# Fitting a nanobody to a TfoX/Sxy family protein

How does a binder cover a surface where aromatic rings lie among arginines and lysines? Rings favor nonpolar company, while charges are costly to take out of water without a partner. That is the problem at this site on a TfoX/Sxy family protein from Pseudomonadota.

Target sequence: MANSLAGEVAYTLRGLGDVEVRRFFAGSSLRLGGVQFAFVMKGVLYLRVNDLTRGKFEDAGCKPFSYAGGDRKMTVASYYEAPADVMEDPSMLRRWVRDAHRAAIQAKSAGRRGWQRRAKRT

Starting nanobody: QVQLQESGGGSVQAGGSLKLSCAASGRTSSILIMGWFRQAPGQDREFVATILGNGITQYADSVKGRFTISRDNAKNTGYLQMNSLKPEDTAVYYCAAINELEGDTADDYDYWGQGTQVTVSS

All structures and outcomes here are computed, and nothing has been measured. Numbering is sequential along each chain and follows no antibody scheme. Residues are the binder's unless marked as the target's, and each mutant is compared with the parent sequence, the best design so far.

## Mutant 1

Q: What does Glu100Asp do in CDR3?

A: It underperforms in silico. Glu100 forms a salt bridge with target Arg48 and a hydrogen bond with target Ser78. Aspartate offers the same charge one methylene shorter, but the mutant cannot be placed reliably, so the cause stays open.

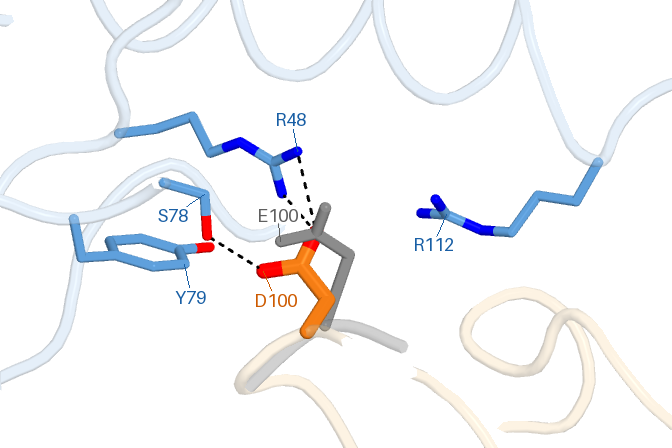
Glu100Asp, with the old side chain gray, the new one orange, and target Arg48, Ser78 and Tyr79 blue. These views use one predicted model apiece and draw its polar contacts as dashes; the description keeps to bonds found in a majority of the models.

## Mutant 2

Q: How does Leu52Trp + Gly103Val fare?

A: It is far inferior by the score. Leu52 in CDR2 rests against target Phe25 and Tyr67, while Gly103 in CDR3 grazes target Phe24 and Arg31. No dependable pose emerges, and either larger residue might crowd the interface.

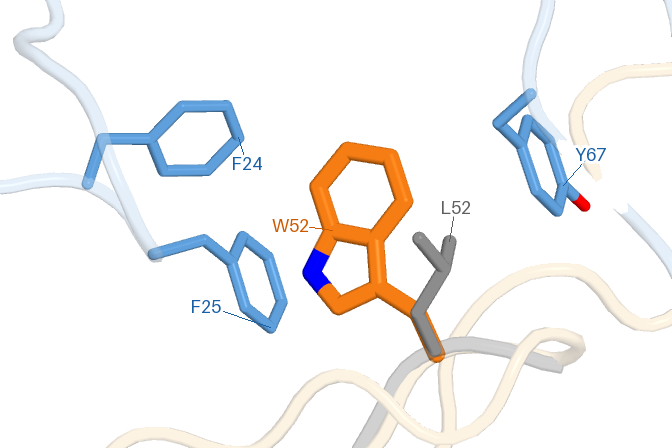
Leu52Trp laid onto the earlier pose, beside target Phe24, Phe25 and Tyr67.

## Mutant 3

Q: What follows from Asn54Pro in CDR2?

A: The mutant greatly outperforms in silico and becomes the parent sequence. Asn54 touches target Tyr67 and hydrogen-bonds to the backbone of target Ala68; proline meets target Gly69 instead. Thr50, Ile56 and Leu101 gain contacts with target Phe25, Tyr67 and Tyr79, respectively. Proline's ring may hold the loop in a shape that seats the binder better.

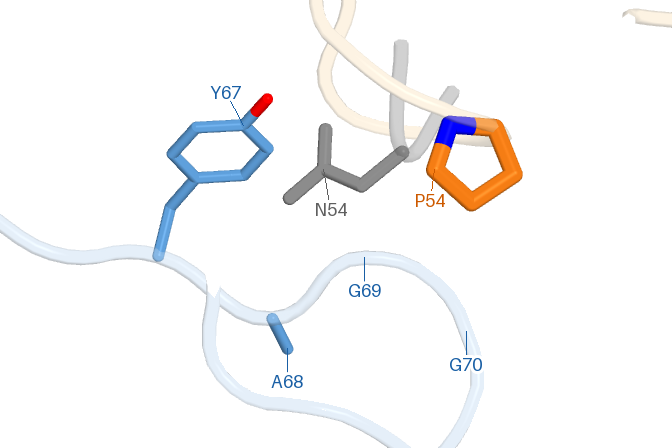
Asn54Pro near target Tyr67, Ala68 and Gly69.

## Mutant 4

Q: And Thr105Ile, in CDR3?

A: By the score, it is much inferior. Thr105 lies against target Arg22. Isoleucine removes a hydroxyl and adds nonpolar bulk, which may suit that charged neighbor poorly, though there is no trustworthy pose to check.

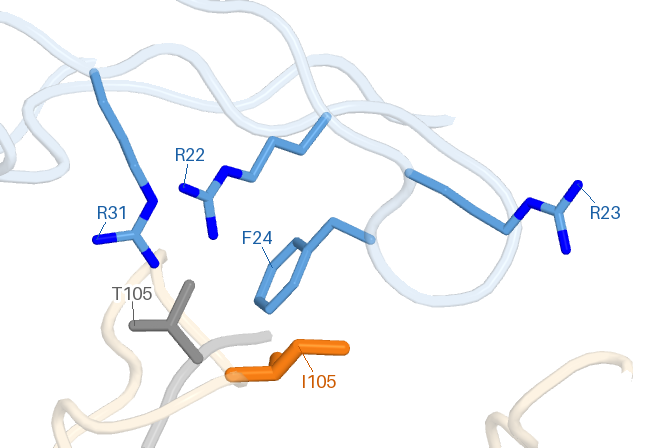
Thr105Ile overlaid on the earlier pose, near target Arg22 and Arg31.

## Mutant 5

Q: Where does Asp104Glu + Ala106Trp leave the design?

A: This CDR3 pair underperforms in silico. Glu104 keeps the hydrogen bond to target Ser29 and the salt bridge to target Arg31, but loses contact with target Phe24. Neither residue at 106 steadily engages the target. Lost packing or an unpartnered tryptophan could be responsible.

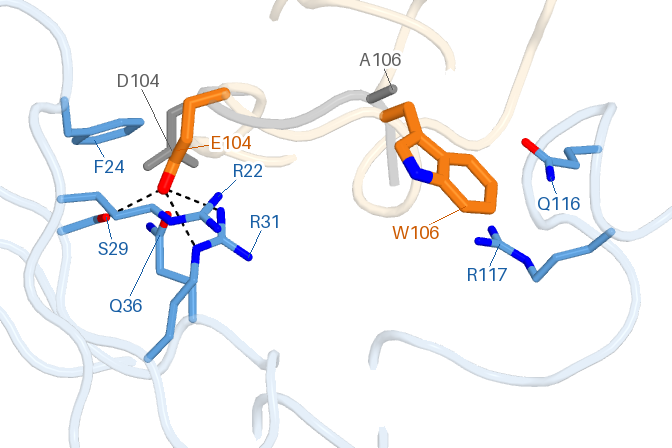
Asp104Glu + Ala106Trp with target Phe24, Ser29 and Arg31.

## Mutant 6

Q: What comes of Glu100Asp + Thr105Asn?

A: The result is inferior by the score. Asp100 holds target Arg48 but releases target Ser78, and Asn105 only brushes target Arg22 and Arg31. Leu101 also loses target Phe24, and Asp104 its bridge to target Arg31, suggesting that the pair loosens CDR3.

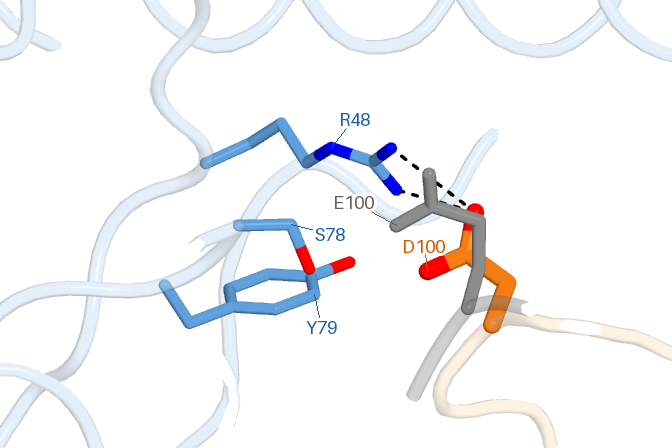
Glu100Asp beside target Arg48, Ser78 and Tyr79.

## Mutant 7

Q: How does Gly53Ser + Asp110Asn compare?

A: It is about level by the score and is not kept. In CDR2, Ser53 presses on target Tyr67, which glycine only skims, and hydrogen-bonds to the backbone of target Ala68. Pro54 loses target Gly69, perhaps offsetting this. Position 110 in CDR3 goes from no steady contact to glancing ones.

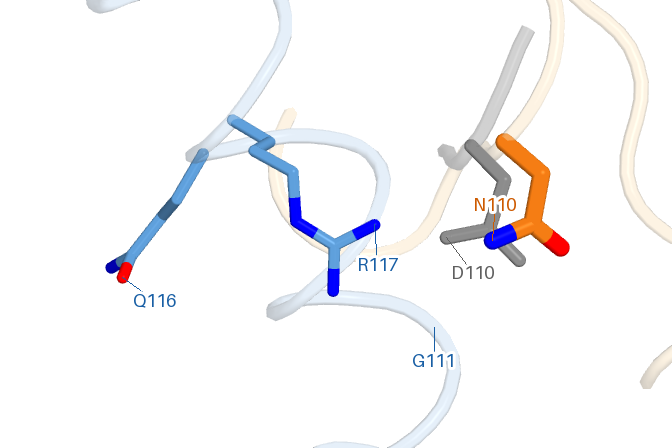
Asp110Asn near target Gly111, Gln116 and Arg117.

## Mutant 8

Q: What about Gly53Ala + Ile56Met, both in CDR2?

A: This mutant is superior by the score, and both replacements carry forward. Ala53 sets a methyl against target Tyr67. Met56 keeps that ring and trades target Phe25 for target Met41. The new nonpolar fit may outweigh two losses, Pro54 on target Gly69 and the bridge from framework Asp61 to target Arg23. Neither replacement can be credited alone.

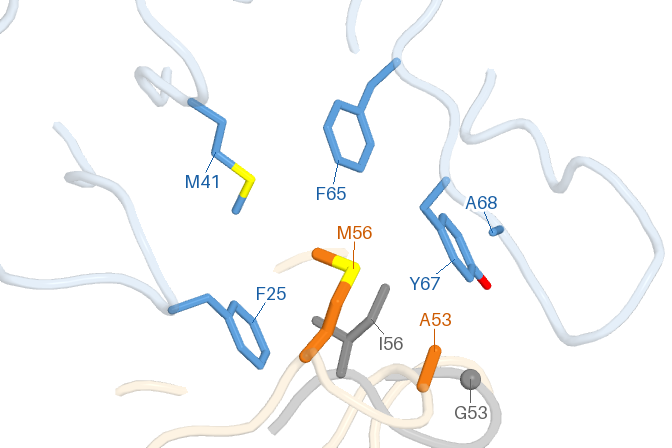
Gly53Ala + Ile56Met with target Phe25, Met41 and Tyr67.

## Mutant 9

Q: How does CDR3 respond to Glu102Ala + Thr105Ile?

A: The mutant underperforms badly in silico. Glu102 bridges to target Arg48 and Lys108; alanine touches that lysine and forms a backbone hydrogen bond with target Gln36. Ile105 settles on target Phe24 and Phe25, the binder shifts, and Gln58 in CDR2 loses its bond to the backbone of target Arg23. The new contacts may come at the expense of the original seating.

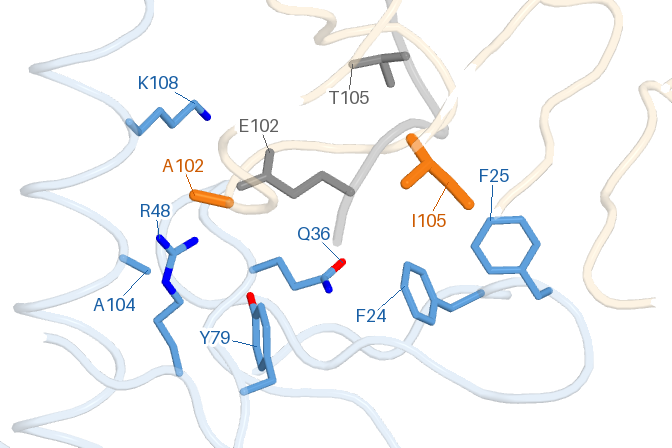
Glu102Ala + Thr105Ile, with the old binder laid onto the new pose, near target Phe24, Phe25 and Lys108.

## Mutant 10

Q: What is the effect of Met56Leu + Glu102Asp?

A: In silico, it underperforms. Leu56 retains target Tyr67 but loses target Met41. Asp102 leans on target Gln36 and makes neither of glutamate's salt bridges. Shorter reach at either position may contribute, even though Asp61 regains target Arg23.

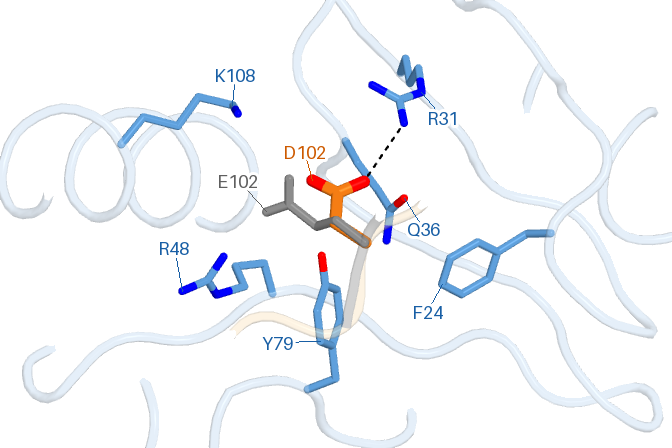
Glu102Asp among target Gln36, Arg48 and Lys108.

## Mutant 11

Q: What happens with Glu100Asp + Glu102Ala?

A: It outperforms in silico and becomes the parent sequence. Asp100 keeps both target Arg48 and Ser78, while Ala102 gives up its predecessor's bridges and grazes target Phe24 and Phe25. Asp61 bridges to target Arg23, and Thr105 meets target Arg31 as Asp104 loses its bridge there.

Both replacements appear in earlier, inferior mutants, so context evidently matters. Perhaps one acid fits beside target Arg48 more easily than two, but the contacts do not clearly explain the gain.

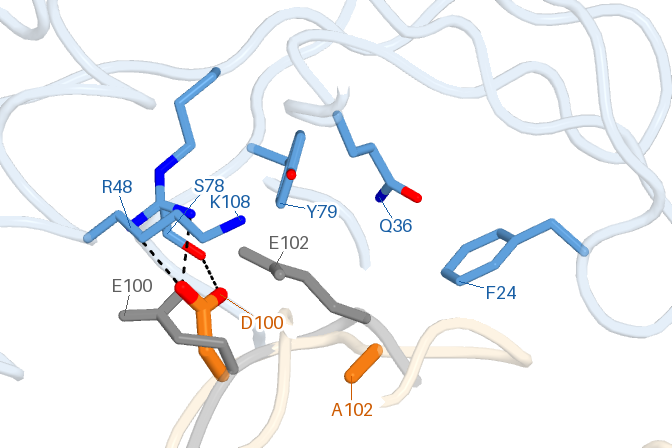
Glu100Asp + Glu102Ala with target Arg48, Ser78 and Lys108.

## Mutant 12

Q: How does Thr50Asp, in CDR2, turn out?

A: It is inferior by the score, by a wide margin. Both residues touch target Phe25, but aspartate puts a charge against the ring, probably at a cost in lost hydration. The pose moves, Gln58 loses its backbone partner at target Arg23, and Lys64 approaches that arginine's like charge.

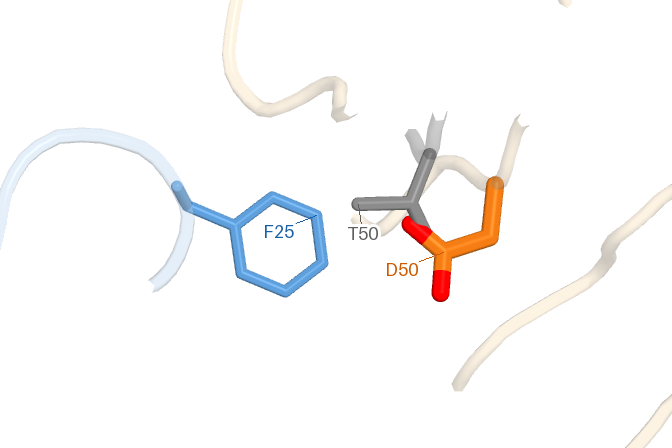
Thr50Asp beside target Phe25.

## Mutant 13

Q: What do two CDR3 tyrosines, Gly103Tyr + Asp108Tyr, do?

A: Together they underperform heavily in silico. Tyr103 covers target Phe24 and Phe25, apparently displacing Gln58, which loses contacts with target Arg23 and Phe25. Tyr108 touches target Lys108 and bonds to the backbone of target Gly34, but sacrifices aspartate's bridges to target Arg31 and Lys108.

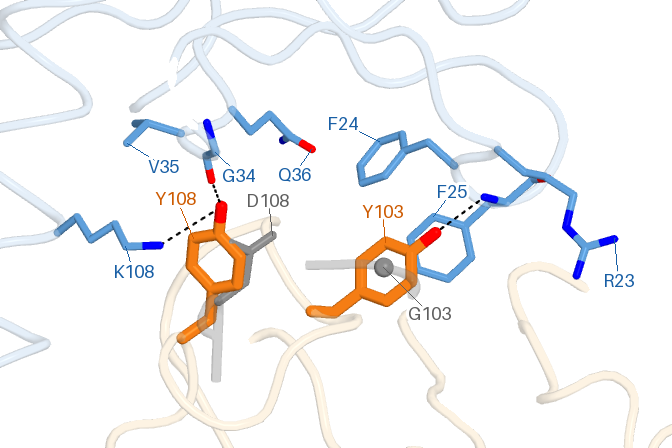
Gly103Tyr + Asp108Tyr with target Phe24, Phe25, Gly34 and Lys108.

## Mutant 14

Q: Where does Leu101Val + Thr105Val stand?

A: By the score, it is far inferior. Leu101 nestles among target Phe24, Phe39, Phe65, Val76 and Tyr79, whereas Val101 merely skims target Arg48. Val105 leaves target Arg31 for target Phe24 and Phe25, and the binder moves. Valine is probably too short for the hydrophobic pocket, though Val105 may share the blame.

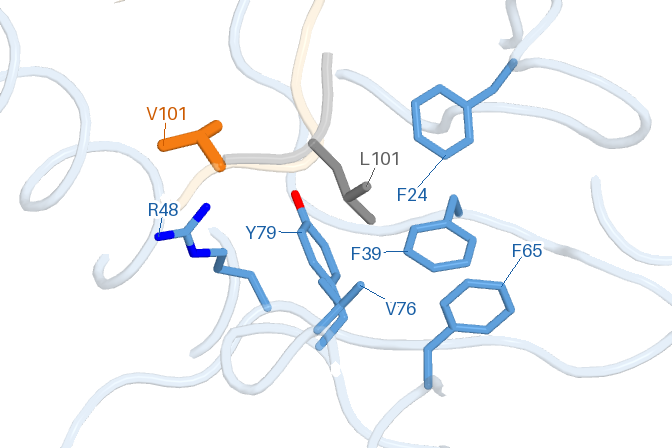
Leu101Val among target Phe24, Phe39, Phe65, Val76 and Tyr79.

## Mutant 15

Q: What results from Ile33Arg + Asp100Lys?

A: The mutant underperforms sharply in silico. In CDR1, Arg33 still touches target Phe25 but brings a charge where isoleucine has none. Lys100 loses target Arg48 and Ser78, plausibly through repulsion by the arginine, and the pose changes.

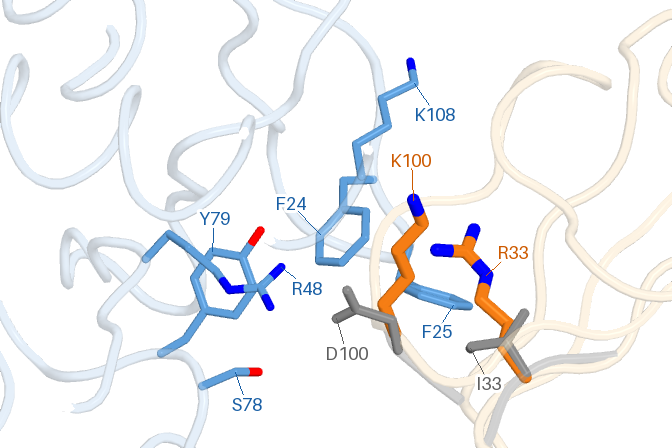
Ile33Arg + Asp100Lys with target Phe25, Arg48 and Ser78.

## Mutant 16

Q: And Leu52Ile + Asp104Val?

A: This pair is greatly inferior by the score. Like leucine, Ile52 touches target Phe25 and Tyr67. Asp104, by now bridged to target Arg22, gives way to a valine against target Phe24, and Asp108 loses its bridge to target Lys108. Lost charge pairing is a plausible cause, though isoleucine's branching may also matter.

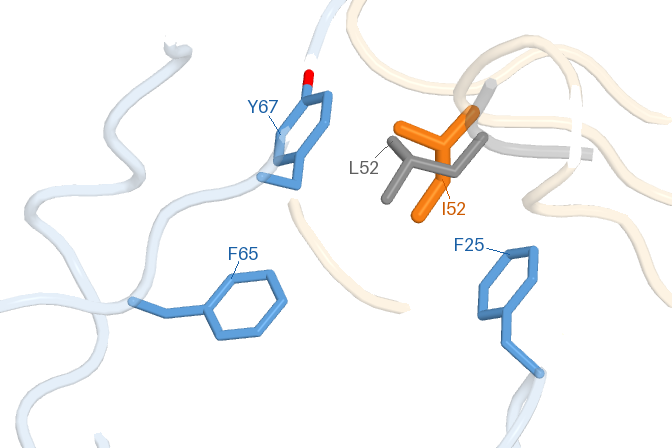
Leu52Ile near target Phe25, Phe65 and Tyr67.

## Mutant 17

Q: What does Ala102Trp bring?

A: It underperforms the parent sequence in silico. Where alanine makes little contact, tryptophan reaches target Gln36, Arg48, Ala104 and Lys108. However, Ile33, Leu101 and Thr105 lose target Phe25, Tyr79 and Arg31, respectively. The large ring seems to disturb more than it contributes.

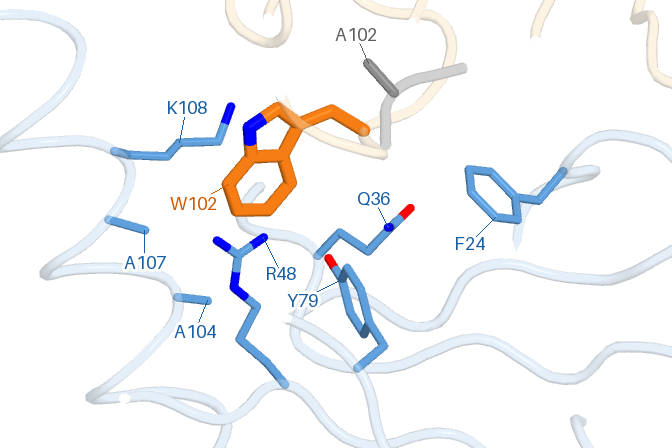
Ala102Trp among target Gln36, Arg48, Ala104 and Lys108.

## Mutant 18

Q: How does Gly103Phe + Thr105Ser fare?

A: It proves much inferior by the score. Phe103 spreads over target Arg23, Phe24 and Phe25, while Ser105 loses threonine's contact with target Arg31. Gln58 loses the same contacts as with Tyr103, suggesting that a ring at 103 competes for its space.

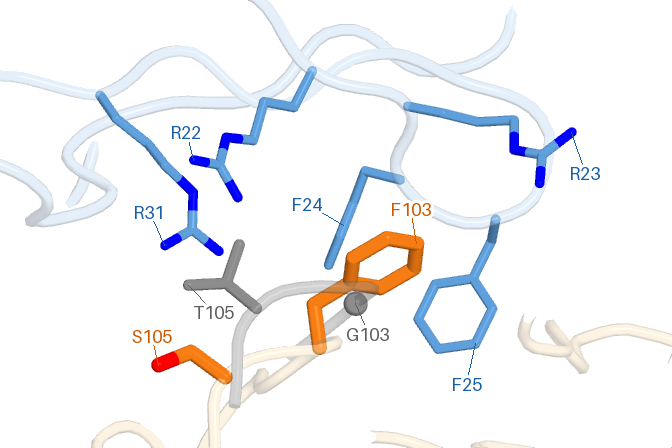
Gly103Phe + Thr105Ser with target Arg23, Phe24, Phe25 and Arg31.

## What the target wants

The best design is mutant 11, carrying Gly53Ala + Asn54Pro + Ile56Met + Glu100Asp + Glu102Ala. It is far superior to the start by the score, and its interface is predicted with confidence.

Final sequence: QVQLQESGGGSVQAGGSLKLSCAASGRTSSILIMGWFRQAPGQDREFVATILAPGMTQYADSVKGRFTISRDNAKNTGYLQMNSLKPEDTAVYYCAAINDLAGDTADDYDYWGQGTQVTVSS

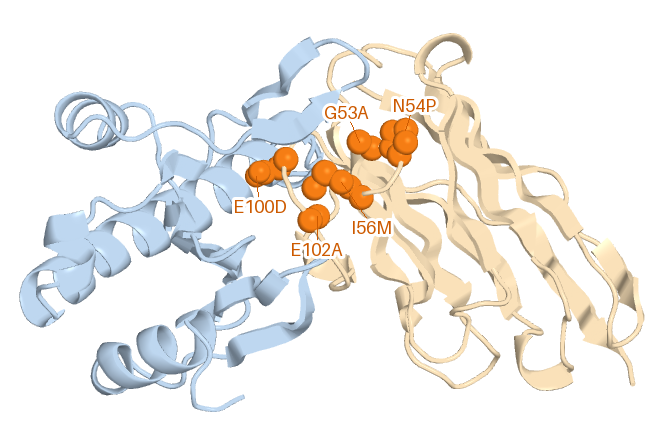
The final complex, with the target pale blue, the binder pale orange and the changed side chains as orange spheres.

The predictions favor a nonpolar core. Leu101 occupies the aromatic pocket, while uncharged Ile33, Thr50, Leu52, Ala53 and Met56 cover target Phe25 and Tyr67. Proline is preferred to asparagine at 54, and Gln58 hydrogen-bonds to the backbone of target Arg23 and Phe25.

Around that core they favor acids: Asp100 for target Arg48, Asp61 for target Arg23, Asp104 for target Arg22, Asp107 for target Lys108, and Asp108 for target Arg31 and Lys108. They also prefer alanine at 102 when paired with Asp100, glycine at 103 and threonine at 105.

They disfavor charge against target Phe25, lysine at 100, a shorter side chain at 101, large rings at 102 or 103, and nonpolar residues at 104 or 105, although most of these warnings rest on paired replacements.